Editing a minibinder against an HPt domain

An arginine stood out at this site, its long, positively charged side chain lying against both a glutamate and a tryptophan of the starting 94-residue minibinder. It belonged to the target, an HPt domain-containing protein from an unclassified Picosynechococcus. Every structure here, like every gain, loss or tie, was a computational estimate rather than a measurement.

Target sequence: MNLINFSELEKLYAGDKAFQQEIVTNFVKRIPTYVDCLKVSLHKQDVEELLVFSCQLRATAKCCCVEEVHQLCLLLEKQVSANEFVSANMTLRKIQKMLFFIQNTYPKSI

Starting binder: MADIYREIAKEGVEAIKKADEEIDGEDDEDEKVKLQFMLMQIMYILIAFILAILEDSDDDDLDEDDLKEIKEMLLIVLELRWKRIRDVPRSRSR

Folding the sequences together gives this model.
Amino acid sequence: MNLINFSELEKLYAGDKAFQQEIVTNFVKRIPTYVDCLKVSLHKQDVEELLVFSCQLRATAKCCCVEEVHQLCLLLEKQVSANEFVSANMTLRKIQKMLFFIQNTYPKSI
Amino acid sequence: MADIYREIAKEGVEAIKKADEEIDGEDDEDEKVKLQFMLMQIMYILIAFILAILEDSDDDDLDEDDLKEIKEMLLIVLELRWKRIRDVPRSRSR
Repeated sequence: MNLINFSELEKLYAGDKAFQQEIVTNFVKRIPTYVDCLKVSLHKQDVEELLVFSCQLRATAKCCCVEEVHQLCLLLEKQVSANEFVSANMTLRKIQKMLFFIQNTYPKSI
Repeated sequence: MADIYREIAKEGVEAIKKADEEIDGEDDEDEKVKLQFMLMQIMYILIAFILAILEDSDDDDLDEDDLKEIKEMLLIVLELRWKRIRDVPRSRSR
């Protein structure tokens, strides 16, 4: 199962494989930072910080055609804005699982 | 038509670069948080706009130089806020 929609990446960036590789590689290498920032912000229940980091992840997930992560970030932001932190924590765990799956399955070969 | 949208996107990129610099200069922490939140919303809208230009490129006579410019704008916006994330205290950002 590919969480990154490579068919949509190819279509979106007009077949530019070098650009696709650059933007996805940057996304993948930044996964640990996104996860850490979201977890720390959620632990603090810092709504503004959570929304900033989730919006950042949502934007790059959209650019990389990772639709499931994009949708989960939208849900997370809705839950956080409504102060539903138990639900937000469950959503963040789903995001974490998907991001680590991408990180562990994305080819590291050059 | 695509030329007009590309010019709007370029002006948007310049505007968020200036807004990002203003956040650095803001001493009031409550105001800084408000500015950061507003910037994130504007950044997402700009990214969606740039992606829409790319999605419609098959309908326009965009050459390789035009597409390169659009892709560079997208990278600039994504990198701008990434550098800000790295400046958050290390125990939070790692």

The first mutant was E55F+L74Y. Binder E55 on helix 2 had touched target L12, and L74 on helix 3 had rested against target Y13 and C63. Set against the start, its predicted binding was far inferior. No reliable bound arrangement emerged, so the contacts offered no explanation, though the added aromatic bulk may have crowded the interface.

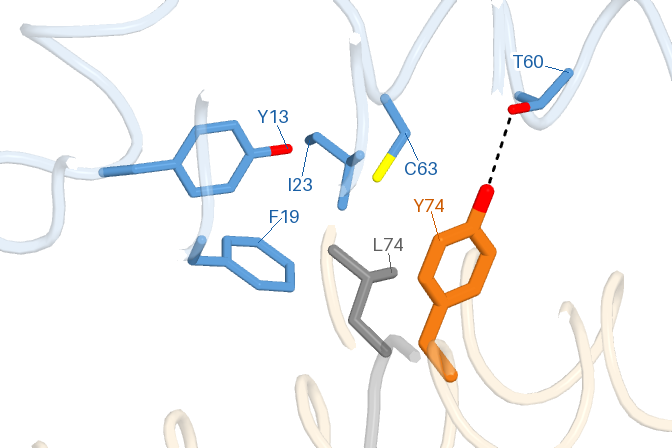
L74Y with target Y13, F19, I23 and C63, showing the old side chain in gray, the new one in orange and target residues in blue. Each close-up shows one of several predicted models, with close polar atoms joined by dashes; the discussion ignores those that don't recur across predictions.

R86D reversed the charge of a helix 3 residue that had no lasting target contact. It won on predicted affinity and became the current lead. D86 formed a salt bridge with target R30, which binder E79 gave up. An acid probably suited the surroundings of R30 better than another arginine had.

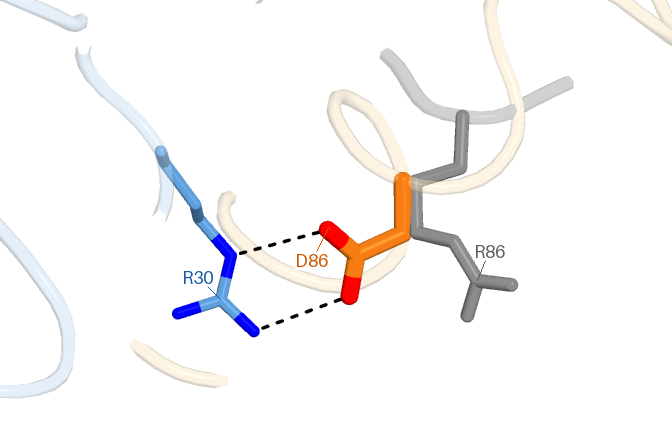
R86D with target R30.

I85Q+P89L also changed helix 3, where I85 had nestled among target R30, T33, Y34, F53 and Q56, and P89 had no regular partner. Basically, the pair pushed predicted binding steeply downward. Q85 hydrogen-bonded to target R30 and L89 reached target C37, but these additions apparently could not make up for a well-packed isoleucine.

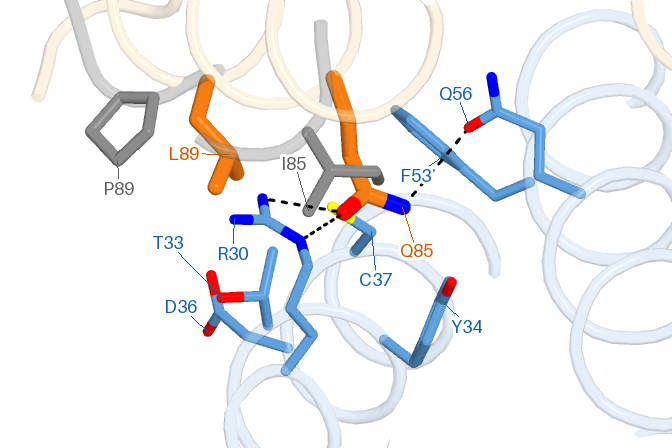
I85Q+P89L with target R30, T33, Y34, C37 and F53.

I85Q then replaced that same surrounded isoleucine on its own. Compared with the current lead, its modelled binding was much weaker. Q85 still touched target T33, Y34 and Q56, but not R30 or F53. This edit alone was enough to do damage, probably because a polar amide fitted poorly where a branched hydrocarbon had packed.

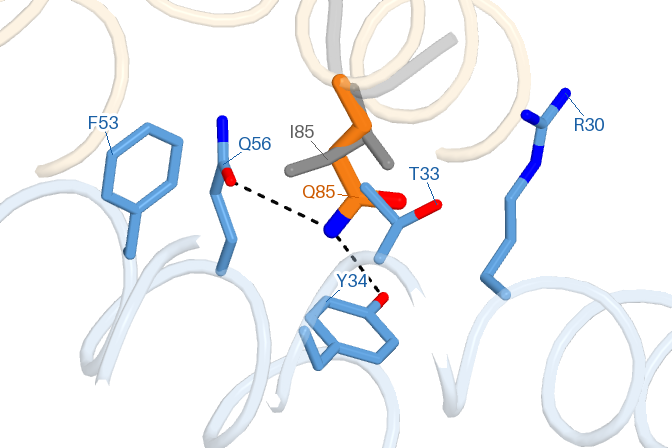
I85Q with target R30, T33, Y34, F53 and Q56.

Y44N+W82N exchanged two aromatics for small amides. Y44 on helix 2 had lain along target C55, R58, A59 and K62, hydrogen-bonding to R58 and H70, while W82 on helix 3 had covered target N26 and R30. The mutant won on predicted affinity, and both edits joined the current lead. N44 hydrogen-bonded to the backbone of target V52, N82 stayed against target R30, and binder F37 and Q41 gained contacts around target V52 and F53. Smaller side chains may have let helix 2 settle differently, though neither edit was tested alone.

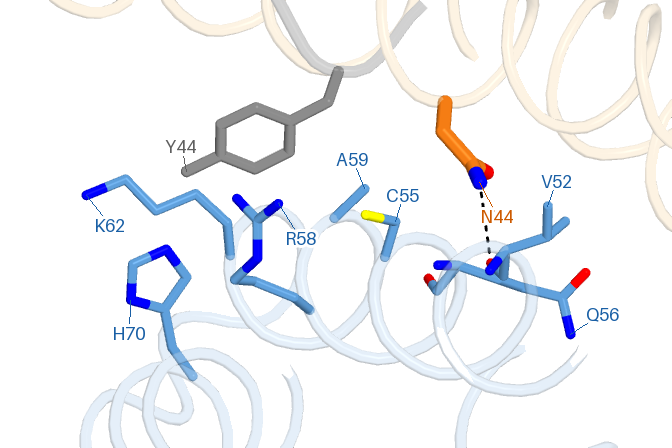
Y44N with target V52, C55, Q56, R58 and H70.

In L51F+L75N, binder L51 on helix 2 had touched target K62 and C63, and L75 on helix 3 had touched target F19 and E22. The edits pushed computed binding downward. F51 added target L12, but N75 only grazed its partners, and binder L74 lost target F19 and I23. Looser packing there plausibly outweighed the gain.

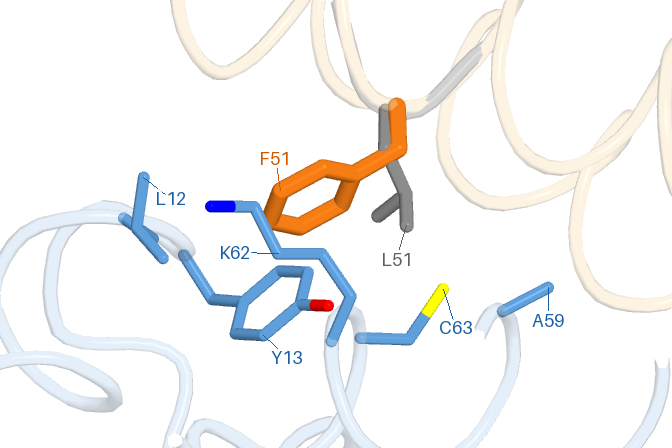
L51F with target L12, K62 and C63.

L54I+K71D altered L54 on helix 2, which had leaned on target Y13, and K71 on helix 3, which had lain across target F19 and paired with D16. Set against the current lead, its predicted binding was far inferior, and it could not be placed reliably on the target. Repulsion between D71 and target D16 was a reasonable suspect, but L54I could have contributed.

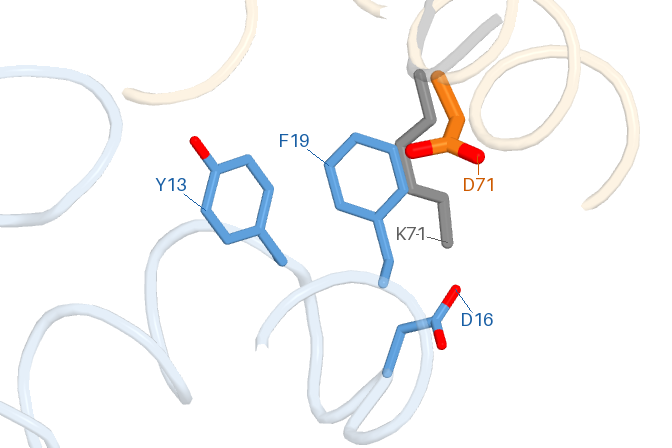
K71D with target Y13, D16 and F19, the mutant overlaid on the earlier design's pose.

L51N+L54Q made two helix 2 leucines polar, the first having contacted target K62 and C63, the second target Y13. It lost heavily on predicted affinity. N51 hydrogen-bonded to the backbone of target A59 and Q54 touched target L12 and Y13, but binder L74 lost target I23 and C63. This largely greasy patch seemed to repay hydrocarbon better than amides, which are costly to strip of water.

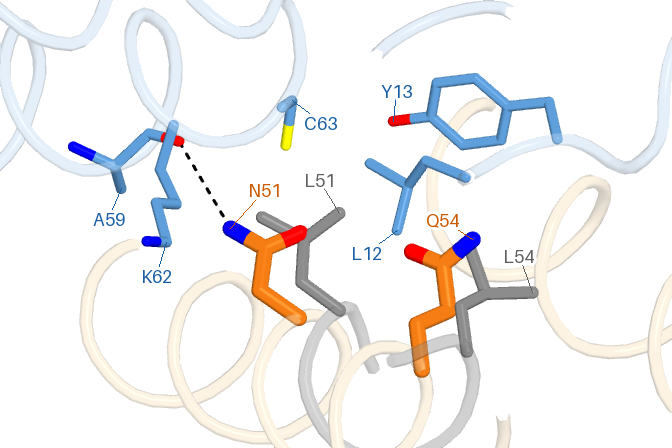
L51N+L54Q with target L12, Y13, A59, K62 and C63.

F37N+R81G+I85L involved both contacting helices. F37 on helix 2 had sat against target E49, V52 and F53. On helix 3, R81 had hydrogen-bonded to target T60 and the Q56 backbone, and I85 by now touched only target Q56. Together the edits drove predicted binding sharply downward. L85 added target Y34 and F53, but N37 kept only target V52 and G81 made almost no contact. Losing the ring, the arginine's hydrogen bonds or some helix stability could each have mattered.

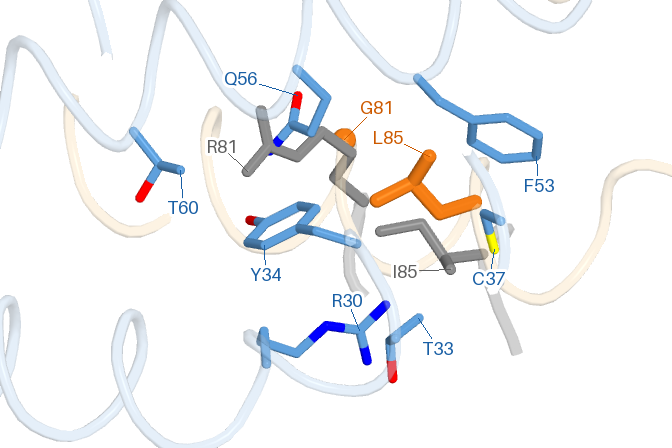
R81G+I85L with target Y34, F53, Q56 and T60.

D86E lengthened the acid paired with target R30 by one carbon. Beside the current lead, its computed binding was inferior. The salt bridge survived, so the contacts did not clearly explain the drop; perhaps the more flexible side chain cost more to hold in place.

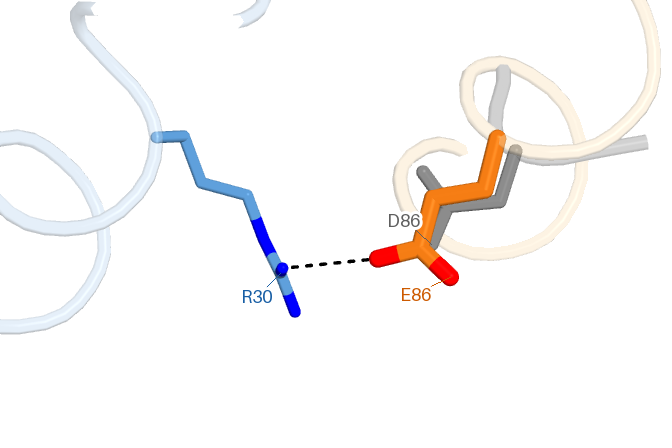
D86E with target R30.

E55Q+L78V neutralized binder E55, by then salt-bridged to target K62, and shortened L78 on helix 3, which had touched target I23. The mutant lost on predicted affinity by a wide margin. Both new side chains merely brushed the target, and binder L74 also lost target I23. The missing charge pair, the shorter reach or both were likely responsible.

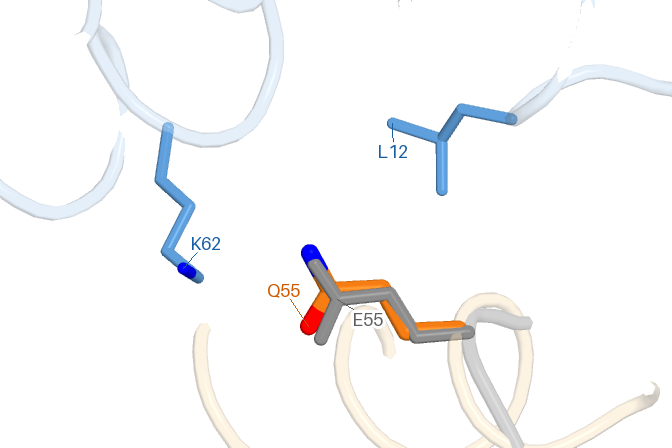
E55Q with target L12 and K62.

In N44Y+K71W+N82D, binder N44 had bonded to the backbone of target V52, K71 had engaged target D16 and F19, and N82 had touched target R30. Basically, the trio pushed modelled binding far downward. The binder adopted a different pose, with Y44 on target V52, W71 among target F19, I23, N26 and C63, and D82 salt-bridged to target R30. With the whole arrangement changed, no single edit could be blamed.

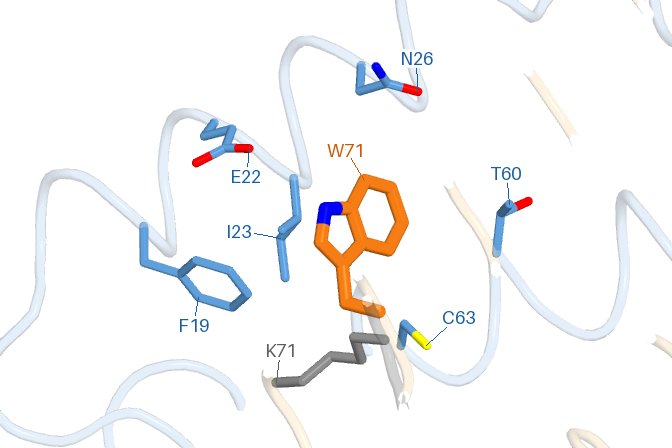
K71W with target F19, I23, N26 and C63, the old binder overlaid on the new pose.

I45Q+A48L+I85Q changed two helix 2 residues without consistent contacts, along with I85, which had touched target Q56. Set against the current lead, its predicted binding was superior, and all three edits were kept. Q45 skimmed target C55, L48 met target A59, and Q85 hydrogen-bonded to target R30 and Q56 while touching T33, C37 and F53. I85Q had hurt earlier, but after Y44N+W82N the isoleucine had less packing to lose, which may have made glutamine acceptable. The gain could also have come from the helix 2 edits.

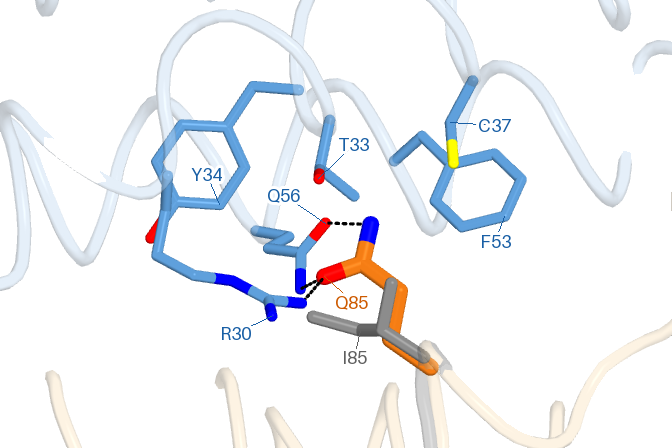
I85Q with target R30, T33, C37, F53 and Q56.

V88I+P89L replaced two residues late in helix 3, neither in regular contact with the target. It won on predicted affinity and became the current lead. I88 remained unengaged, L89 settled on target C37, and binder M40 gained target F53. Extra packing and removal of a helix-disrupting proline were plausible reasons, although P89L was never isolated.

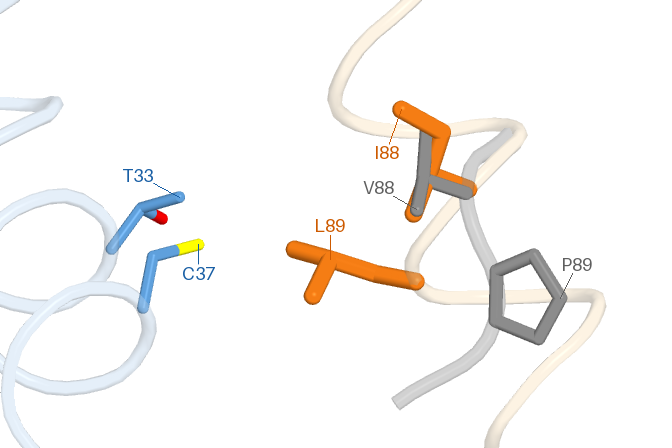
V88I+P89L with target T33 and C37.

F37L+K71R changed the binder ring lying on target E49, V52 and F53, and the lysine engaging target D16 and F19. This moved predicted binding essentially nowhere, and the current lead stayed. L37 kept only target F53, while R71 preserved the salt bridge and added a hydrogen bond to the backbone of target Y13. Retaining hydrophobicity and charge apparently sufficed.

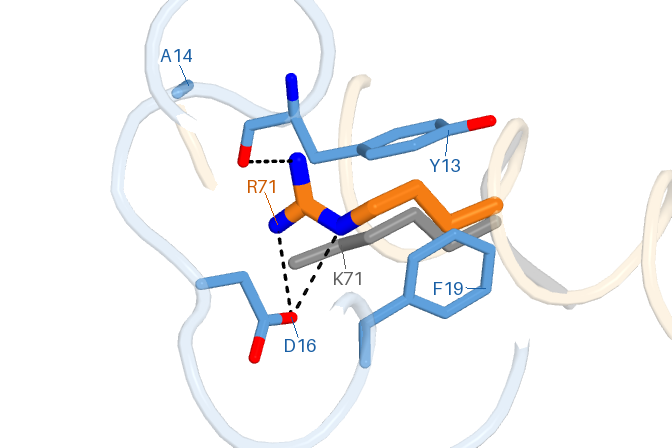
K71R with target Y13, D16 and F19.

K18A+L51V+K71R combined that lysine edit with changes at K18 on helix 1, which had no steady partner, and binder L51, which had touched target K62 and C63. Compared with the current lead, its predicted binding was about the same, so it was not kept. A18 stayed unengaged, V51 touched target L12 and C63, and R71 behaved as before. A smaller hydrophobe seemed tolerable at binder position 51.

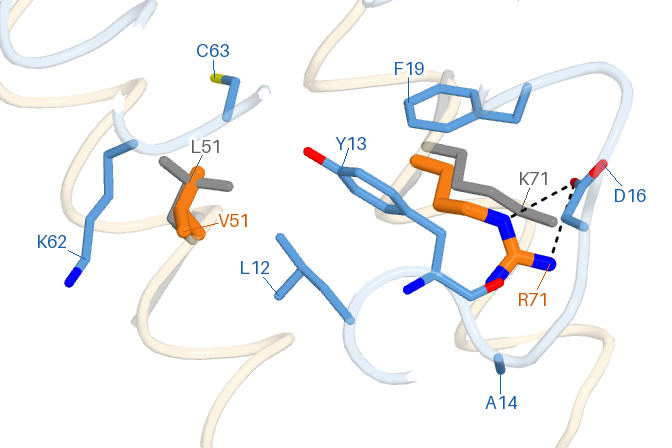
L51V+K71R with target L12, Y13, D16, F19 and C63.

K71R alone replaced the lysine beside target D16 and F19. It roughly tied on predicted affinity and was not carried forward. The hydrogen bond to the backbone of target Y13 appeared again without evident benefit, suggesting that the positive charge shared by both side chains mattered more.

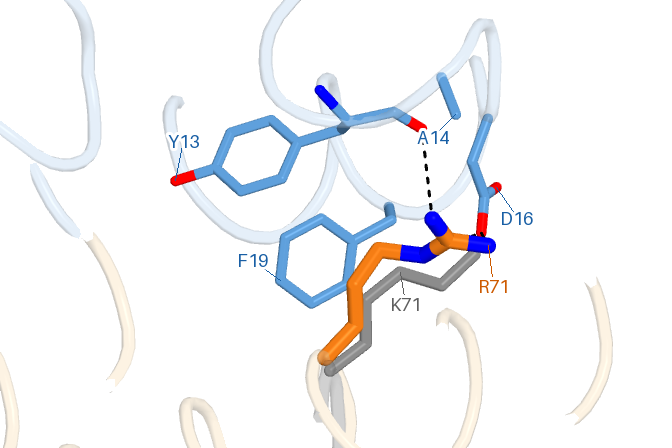
K71R with target Y13, A14, D16 and F19.

A2M+L75R changed A2 on helix 1, which had no lasting contact, and L75, which had rested on target F19 and E22. Basically, computed binding went nowhere, and the current lead remained. M2 found no partner, while R75 kept target F19 and salt-bridged to E22. Arginine's long stem may have preserved packing that the earlier asparagine could not.

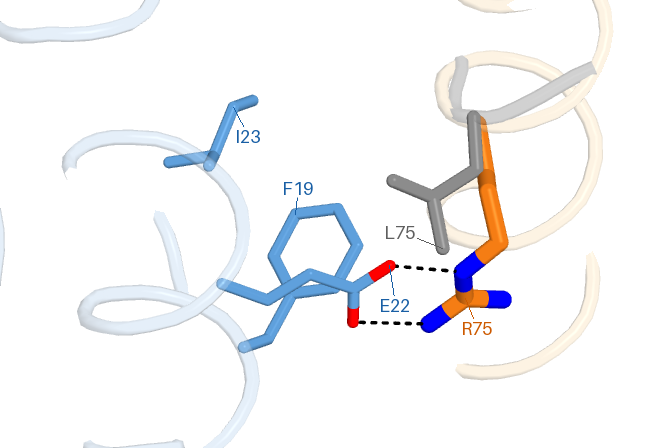
L75R with target F19, E22 and I23.

The best design overall carried Y44N+I45Q+A48L+W82N+I85Q+R86D+V88I+P89L. Its predicted binding was far better than the start's, and its interface was modelled with confidence.

Final binder: MADIYREIAKEGVEAIKKADEEIDGEDDEDEKVKLQFMLMQIMNQLILFILAILEDSDDDDLDEDDLKEIKEMLLIVLELRNKRQDDILRSRSR

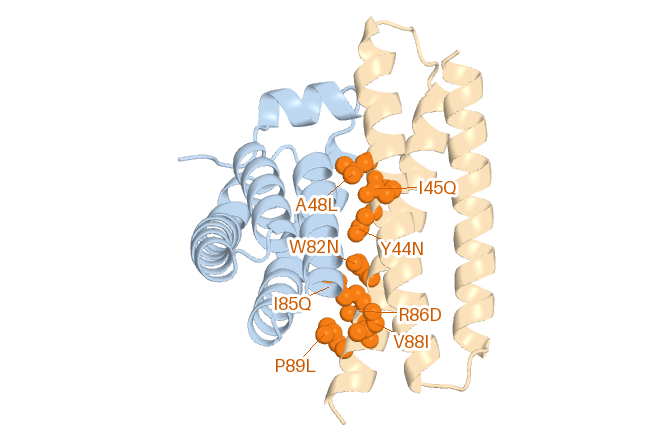
The final complex, with the target in pale blue, the binder in pale orange and side chains that differ from the start as orange spheres.

Taken together, the predictions favored a binder whose helices 2 and 3 laid aliphatic side chains at positions 51, 54, 74 and 78 over the patch around target Y13, F19, I23 and C63. They also favored a hydrophobe at binder 37 for target F53, and enough reach at binder 75 to touch target F19. Leucines at binder 48 and 89, meeting target A59 and C37, arrived in improving combinations.

Around that packing, the predictions favored complementary charges: aspartate rather than glutamate or arginine at binder 86 for target R30, lysine or arginine at 71 for target D16, and probably an acid at 55 for target K62. Binder N44, R81, N82 and Q85 supplied hydrogen bonds, though Q85 was accepted only once other positions had changed.

The changes to avoid, mostly judged from combined edits, were amides or bulky rings in the binder's leucine patch, a shorter side chain at 78, glycine at 81 and loss of the positive charge at 71. An extra hydrogen bond or salt bridge did not by itself guarantee better predicted binding.